# Shaping a Minibinder Against TsaE

The target is TsaE, a tRNA threonylcarbamoyladenosine biosynthesis protein from a Pelagibacteraceae bacterium. Its site spans a helix and nearby strands and loops, mixing hydrophobic side chains with lysines.

Target sequence: MIKILITSLKKTEKLAKQFAAKSKINDIYFLRGELGSGKTTFARFFIHEVARLNKKKIKEPITSPTYNLINNYNCGNNINICHADLYRMKTIKEIEKIGFFEEIENKIVLIEWPEKIKKILKKKIDILFIKKNK

Starting binder, 66 residues: NITKRELEAYIILAENLIEDVRDGDAEDIPEYEKLFLEYMEVVKKYAAKDKIKELEDGYEEVFKNQ

The predicted pose of the binder on its target:
């Protein structure tokens, strides 16, 4: 699990752009951390940067998937991003029922609150966002 | 054992810490140095020697020659 220290919006943007530039289809990112630690903000910058690098503007707001569970974004050049939030899911069976494991196939995947599926998805980039108290 | 993708993530993060200090964007230099050394524990095990040297040279520049 890789620790990231987040001290500002500008730093979050810089890191997200760097990760986006190196991202490839089937990459899976676990975004861990406390509420308000920068997970959704990182995902937002990441998605916009992937689209920008593929000459696509995403005109819709990139919103937290907490209530929708899964938001999909077409980033151009047949690159799609699945942004998921599993916080409200109680069991692996519940996650299976919404078609999550099918939905993530052949996409770049960003998963907030991934704890229930950590043992199922072995090949991931597991990030812990640490909020500095100061 | 880590994946190639995980190794790239450690390298990105290590490079970012160096650049933040170089650009004056690091508010807590001792914490940045500590975190950089944690990333380098992984990078030194798995990365190519020229990448390791590049990161070590950056460390000397920004943490030792302040």
């Amino acid at each position: 699990m890789i620790k990231i220290l987040i001290t500002s919006l500008k730093k979050t943007e810089k890191l997200a752009k760097q990760f986006a530039a190196k991202s490839k289809i089937n990459d899976i990112y676990f975004l861990r951390g406390e509420l308000g630690s920068g997970k959704t903000t990182f995902a937002r910058f990441f998605i916009h940067e992937v689209a920008r690098l593929n000459k696509k503007k995403i005109k819709e707001p990139i919103t937290s998937p907490t209530y929708n569970l899964i938001n999909n974004y077409n980033c151009g050049n047949n690159i799609n991003i699945c942004h998921a939030d599993l916080y409200r899911m109680k069991t692996i069976k519940e996650i299976e029922k919404i078609g999550f494991f099918e939905e993530i196939e052949n996409k770049i995947v960003l998963i907030e609150w991934p704890e229930k599926i950590k043992k199922i998805l072995k090949k991931k980039i597991d990030i812990l966002f640490i909020k500095k108290n100061k | 054992n880590i994946t190639k993708r995980e190794l790239e993530a450690y390298i990105i993060l290590a490079e970012n810490l160096i650049e933040d200090v170089r650009d004056g964007d690091a508010e807590d230099i001792p914490e940045y140095e500590k975190l950089f050394l944690e990333y380098m524990e992984v990078v030194k095990k798995y990365a190519a020697k020229d990448k390791i040297k590049e990161l070590e040279d950056g460390y000397e520049e920004v943490f030792k020659n302040q």

Every structure here, like every gain, loss or unchanged result, is computed rather than measured. Each round edits the baseline, the best design so far.

## Round 1

Problem: What follows from changing Glu6 to Asp in binder helix 1?

Solution: A predicted loss. Both residues only graze the target, so their contacts explain little. Elsewhere, binder Leu13 loses target Ile2 and Phe19, and binder Ile12 loses target Lys22.

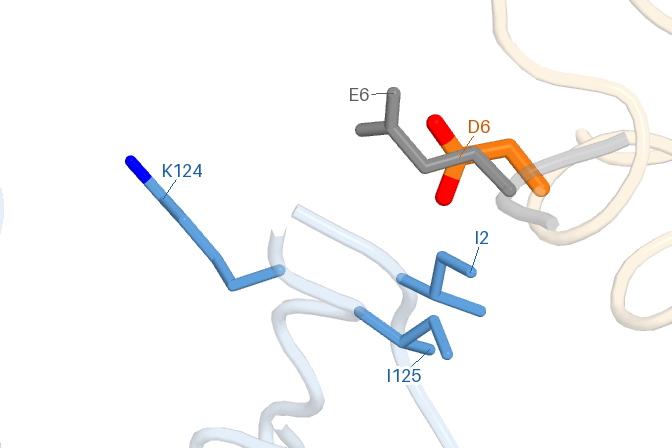
Glu6 to Asp, old side chain gray and new orange, with target Ile2, Lys124 and Ile125 in blue. The close-ups each come from a single predicted structure, whose polar contacts are dashed; the discussion ignores those that don't recur across predictions.

## Round 2

Problem: How do Tyr10 to Ala in helix 1 and Glu38 to Arg in helix 2 fare together?

Solution: They are predicted to diminish binding greatly, leaving no reliable bound arrangement. Removing the ring against target Ile2 could matter, as could placing positive charge near target Lys3.

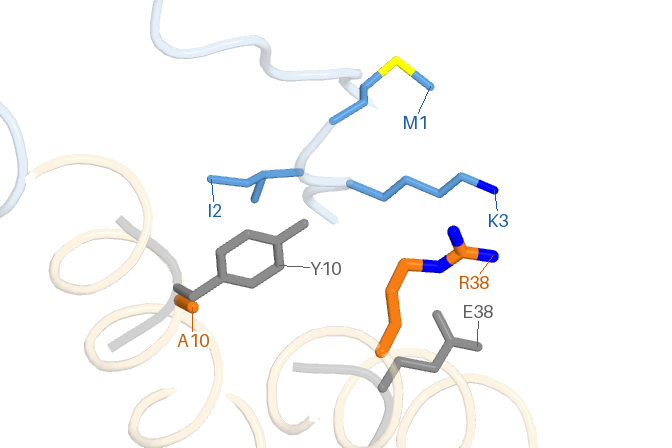
Tyr10 to Ala and Glu38 to Arg, with target Met1, Ile2 and Lys3.

## Round 3

Problem: What does Tyr39 to Phe do in helix 2?

Solution: It brings a large predicted loss, and the binder cannot be placed with confidence. Phenylalanine lacks the hydroxyl that hydrogen-bonds to target Lys3's backbone, suggesting that this bond is an anchor.

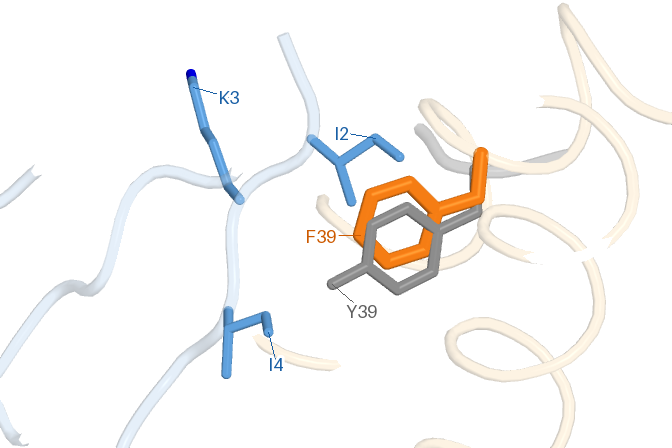
Tyr39 to Phe, with target Ile2, Lys3 and Ile4.

## Round 4

Problem: What if Glu6 to Asp accompanies Ile12 to Leu in helix 1?

Solution: The design is less likely to bind, by the model. Leu12 keeps target Gln18 and Phe19 but loses Lys22, while Asp6 remains peripheral. Asp6 is unfavorable alone, so leucine's share is unclear.

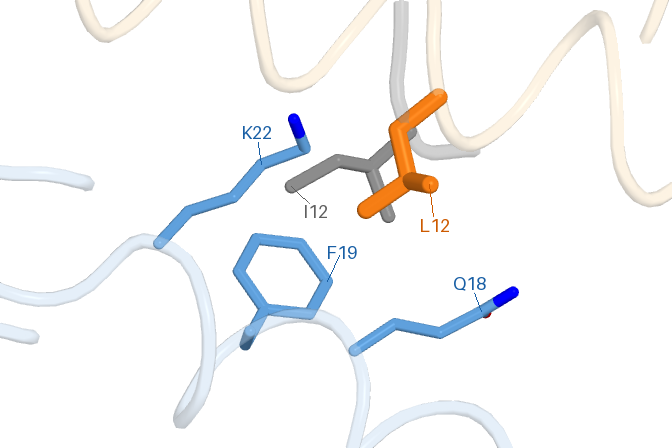
Ile12 to Leu, with target Gln18, Phe19 and Lys22.

## Round 5

Problem: How does Glu8 to Asp in helix 1 compare?

Solution: A large predicted gain makes this the baseline. Glutamate only brushes target Lys22, whereas aspartate rests against it, perhaps because the shorter acid fits better. Binder Arg5, Glu6 and Asp25 add packing with target Lys24, Ile125 and Lys11, respectively.

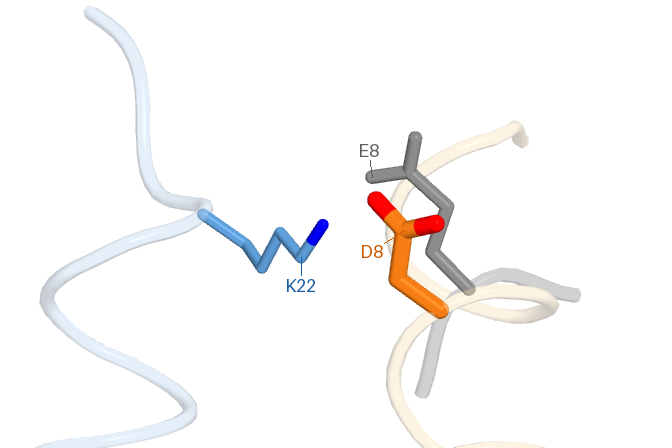
Glu8 to Asp, with target Lys22.

## Round 6

Problem: What comes of Ala9 to Val in helix 1 with Glu31 to Leu in helix 2?

Solution: The pair is predicted to boost binding and joins the baseline. Val9 keeps target Phe19 and adds Ile2. Leu31 stays against target Leu5 but gives up glutamate's salt bridge to Lys132. Either edit may improve the hydrophobic fit.

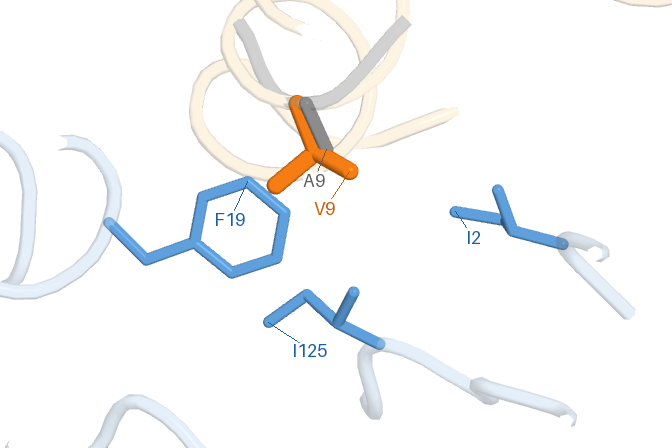
Ala9 to Val, with target Ile2, Phe19 and Ile125.

## Round 7

Problem: What is the effect of Glu27 to Asp in the binder's loop?

Solution: Predicted binding holds steady, and the baseline stays. Both acids form a salt bridge with target Lys132, which apparently accommodates either length.

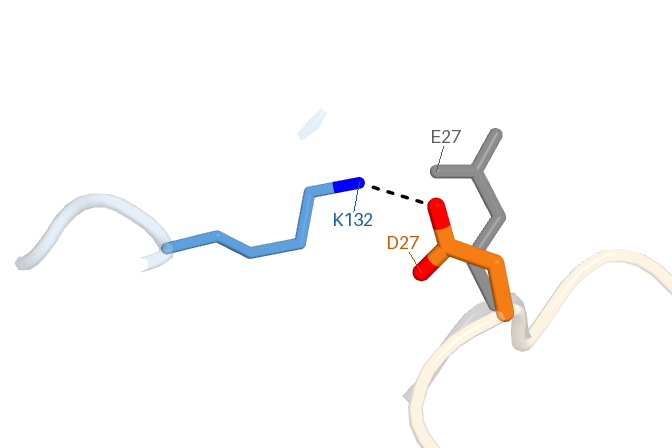
Glu27 to Asp, with target Lys132.

## Round 8

Problem: How does Thr3 to Ser, near the binder's N-terminus, fare?

Solution: The prediction is neutral, so threonine remains. Serine loses the packing against target Lys123, suggesting that this contact contributes little.

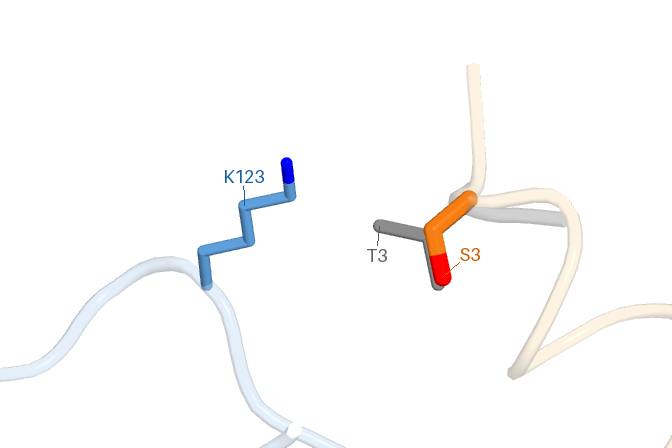
Thr3 to Ser, with target Lys123.

## Round 9

Problem: What happens with Glu6 to Lys and Glu19 to Val in helix 1?

Solution: Predicted binding hardly moves, and neither edit is kept. Position 6 loosens from target Ile125, and position 19 loses its salt bridge to target Lys14. Both contacts appear dispensable.

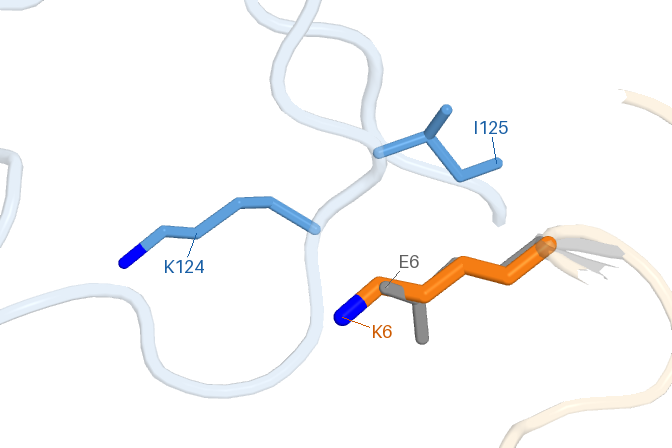
Glu6 to Lys, with target Lys124 and Ile125.

## Round 10

Problem: What do Arg5 to Phe in helix 1 and Glu27 to Trp in the loop produce?

Solution: A large predicted loss. Phe5 touches target Tyr29 but loses arginine's hydrogen bond to the Lys22 backbone and salt bridge to target Asp27. Binder Trp27 trades its salt bridge with target Lys132 for broad packing and a bond to Ile6's backbone. The new contacts seemingly cannot replace the old.

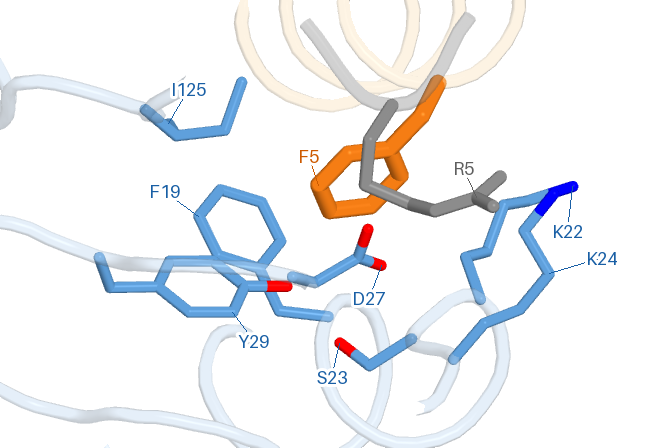
Arg5 to Phe, with target Lys22, Asp27, Tyr29 and Ile125.

## Round 11

Problem: What about Arg5 to Tyr with Tyr39 to His?

Solution: This design is far less likely to bind, by the model. Tyr5 exchanges the bonds to target Lys22 and Asp27 for hydrogen bonds to Ser23, Tyr29 and Phe19's backbone. His39 retains the backbone bond to target Lys3. Either edit could be responsible.

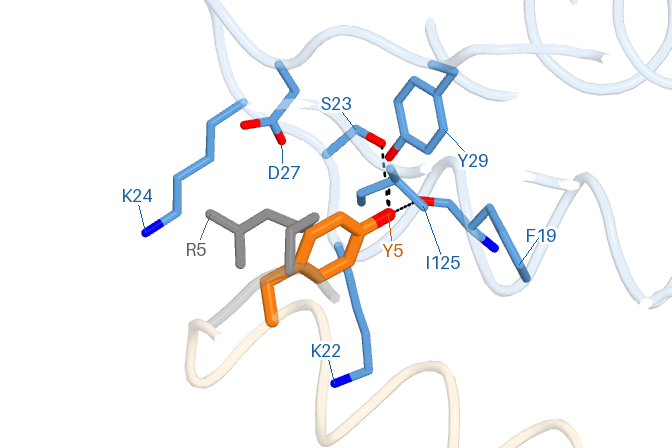
Arg5 to Tyr, with target Phe19, Lys22, Ser23, Asp27 and Tyr29.

## Round 12

Problem: What does Arg5 to Thr do?

Solution: It yields a predicted gain and enters the baseline. Threonine keeps the backbone bond to target Lys22 and packing with Ile125, and replaces the salt bridge to target Asp27 with a hydrogen bond. A compact polar group apparently suffices without charge.

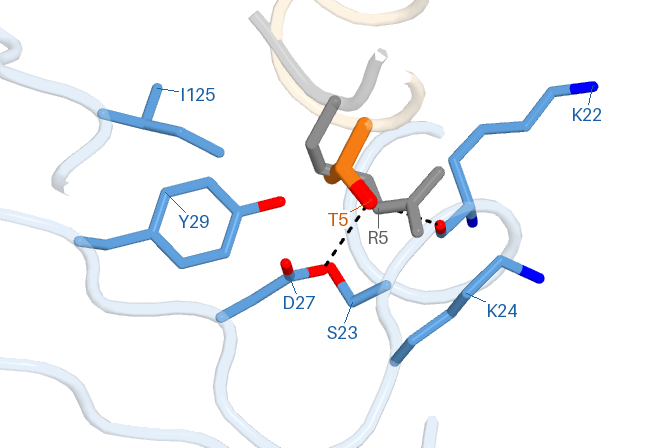
Arg5 to Thr, with target Lys22, Asp27 and Ile125.

## Round 13

Problem: How does Val9 to Met compare?

Solution: It is predicted to diminish binding. Methionine keeps target Phe19 and Ile125 and reaches Tyr29, but binder Thr5 loses its bond to target Lys22. The longer side chain may nudge the helix out of position.

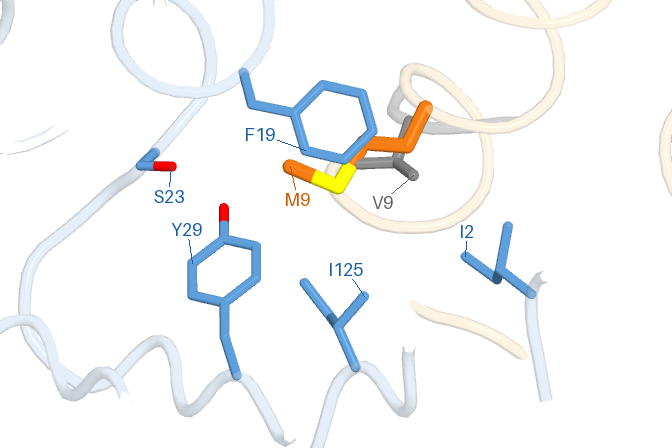
Val9 to Met, with target Phe19, Tyr29 and Ile125.

## Round 14

Problem: What follows from Tyr10 to Arg with Leu13 to Phe in helix 1?

Solution: The predicted loss is large. Arg10 still meets target Ile2, and Phe13 adds Ile2 to leucine's partners Ile4, Leu15 and Phe19. However, binder Val9 loses target Ile125 and binder Leu31 loses target Leu5, possibly through crowding.

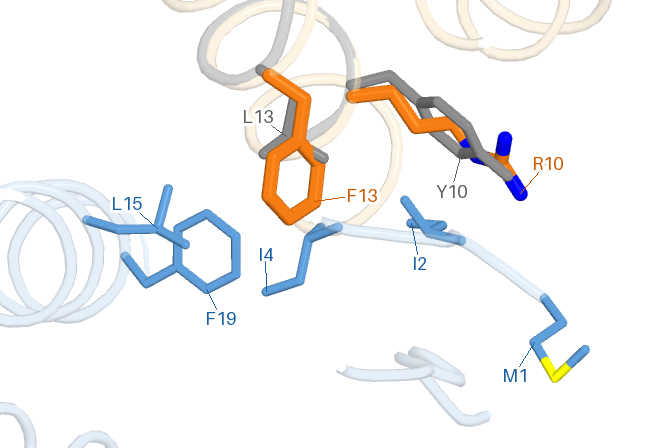
Tyr10 to Arg and Leu13 to Phe, with target Ile2, Ile4, Leu15 and Phe19.

## Round 15

Problem: How does Tyr10 to Arg fare alone?

Solution: Predicted binding is about the same, and the baseline stands. Arginine lies against target Ile2 as tyrosine does. This points to Phe13 as the likely cause of the previous loss.

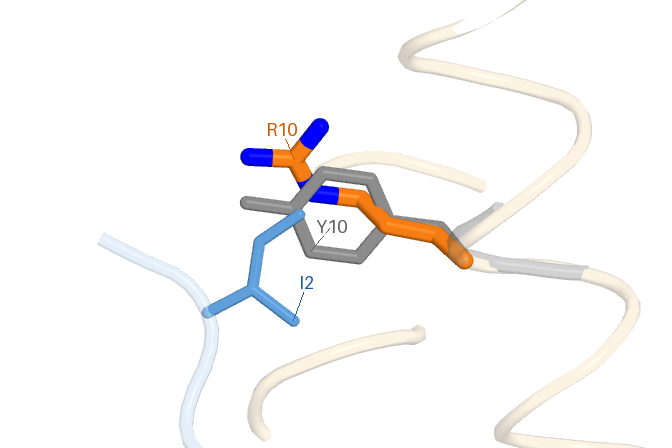
Tyr10 to Arg, with target Ile2.

## Round 16

Problem: What is the effect of Glu6 to Ala?

Solution: The model sees little difference, so glutamate stays. Alanine only skims target Ile125, again suggesting that glutamate's packing there is optional.

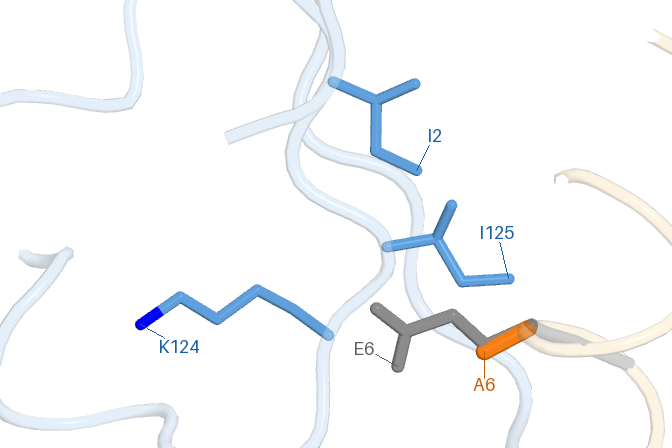
Glu6 to Ala, with target Ile2, Lys124 and Ile125.

## Round 17

Problem: What comes of Asn16 to Trp in helix 1 with Tyr39 to Trp?

Solution: Together they are predicted to diminish binding sharply. Trp16 swaps a hydrogen bond to target Gln18 for packing with Lys11, Lys14 and Leu15, and binder Asp25 loses its salt bridge to Lys11. Trp39 keeps the target Lys3 bond but loses Ile2. Either ring may be too bulky.

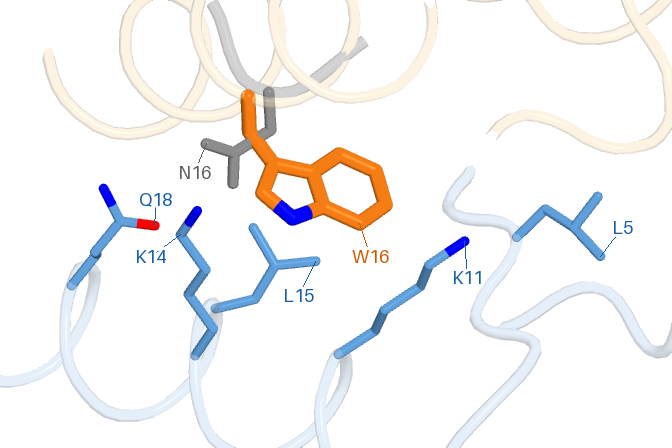
Asn16 to Trp, with target Lys11, Lys14, Leu15 and Gln18.

## Round 18

Problem: What happens with Val9 to Thr and Leu31 to Met?

Solution: By the model, binding becomes much less likely. Thr9 keeps target Phe19 but loses Ile125, Met31 only grazes target Leu5, and binder Thr5 loses its backbone bond. Poorer hydrophobic packing at either position is a plausible cause.

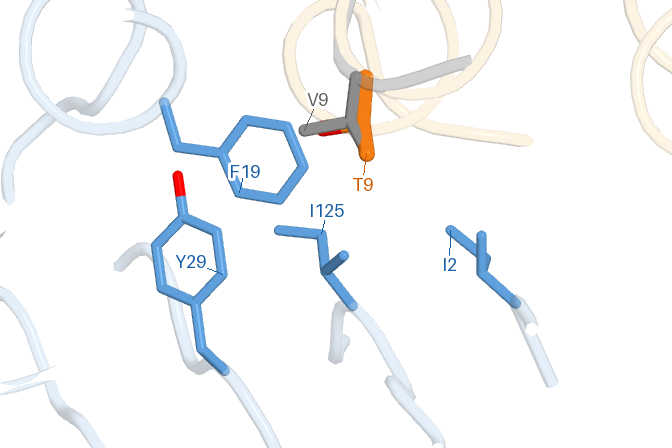
Val9 to Thr, with target Phe19 and Ile125.

## The resulting design

The best design carries Arg5 to Thr, Glu8 to Asp, Ala9 to Val and Glu31 to Leu. It shows a large predicted gain over the start, with a confidently modelled interface.

Final sequence: NITKTELDVYIILAENLIEDVRDGDAEDIPLYEKLFLEYMEVVKKYAAKDKIKELEDGYEEVFKNQ

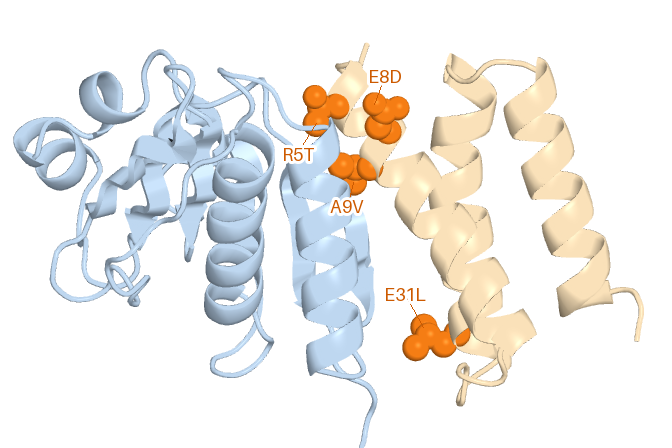
The final complex, target pale blue and binder pale orange, with side chains that differ from the start as orange spheres.

## What this target wants

Along binder helix 1, the predictions favor a compact polar Thr5 bonding to target Lys22 and Asp27, and a short acidic Asp8 against Lys22. Moderately sized hydrophobic residues at 9, 12 and 13 cover target Phe19, while position 10 accepts tyrosine or arginine against target Ile2.

The favored design also pairs binder Asn16 with target Gln18, binder Leu31 and Tyr32 with target Leu5, and the binder Tyr39 hydroxyl with target Lys3's backbone. Binder acids at 20, 25 and 27 meet target lysines.

The predictions argue against Asp6, Met9, Phe39 and probably Phe13 in the binder. Aromatics at 5, tryptophan at 16 and threonine at 9 are suspect, though seen only alongside other edits. Added bulk often makes new contacts here without improving predicted binding.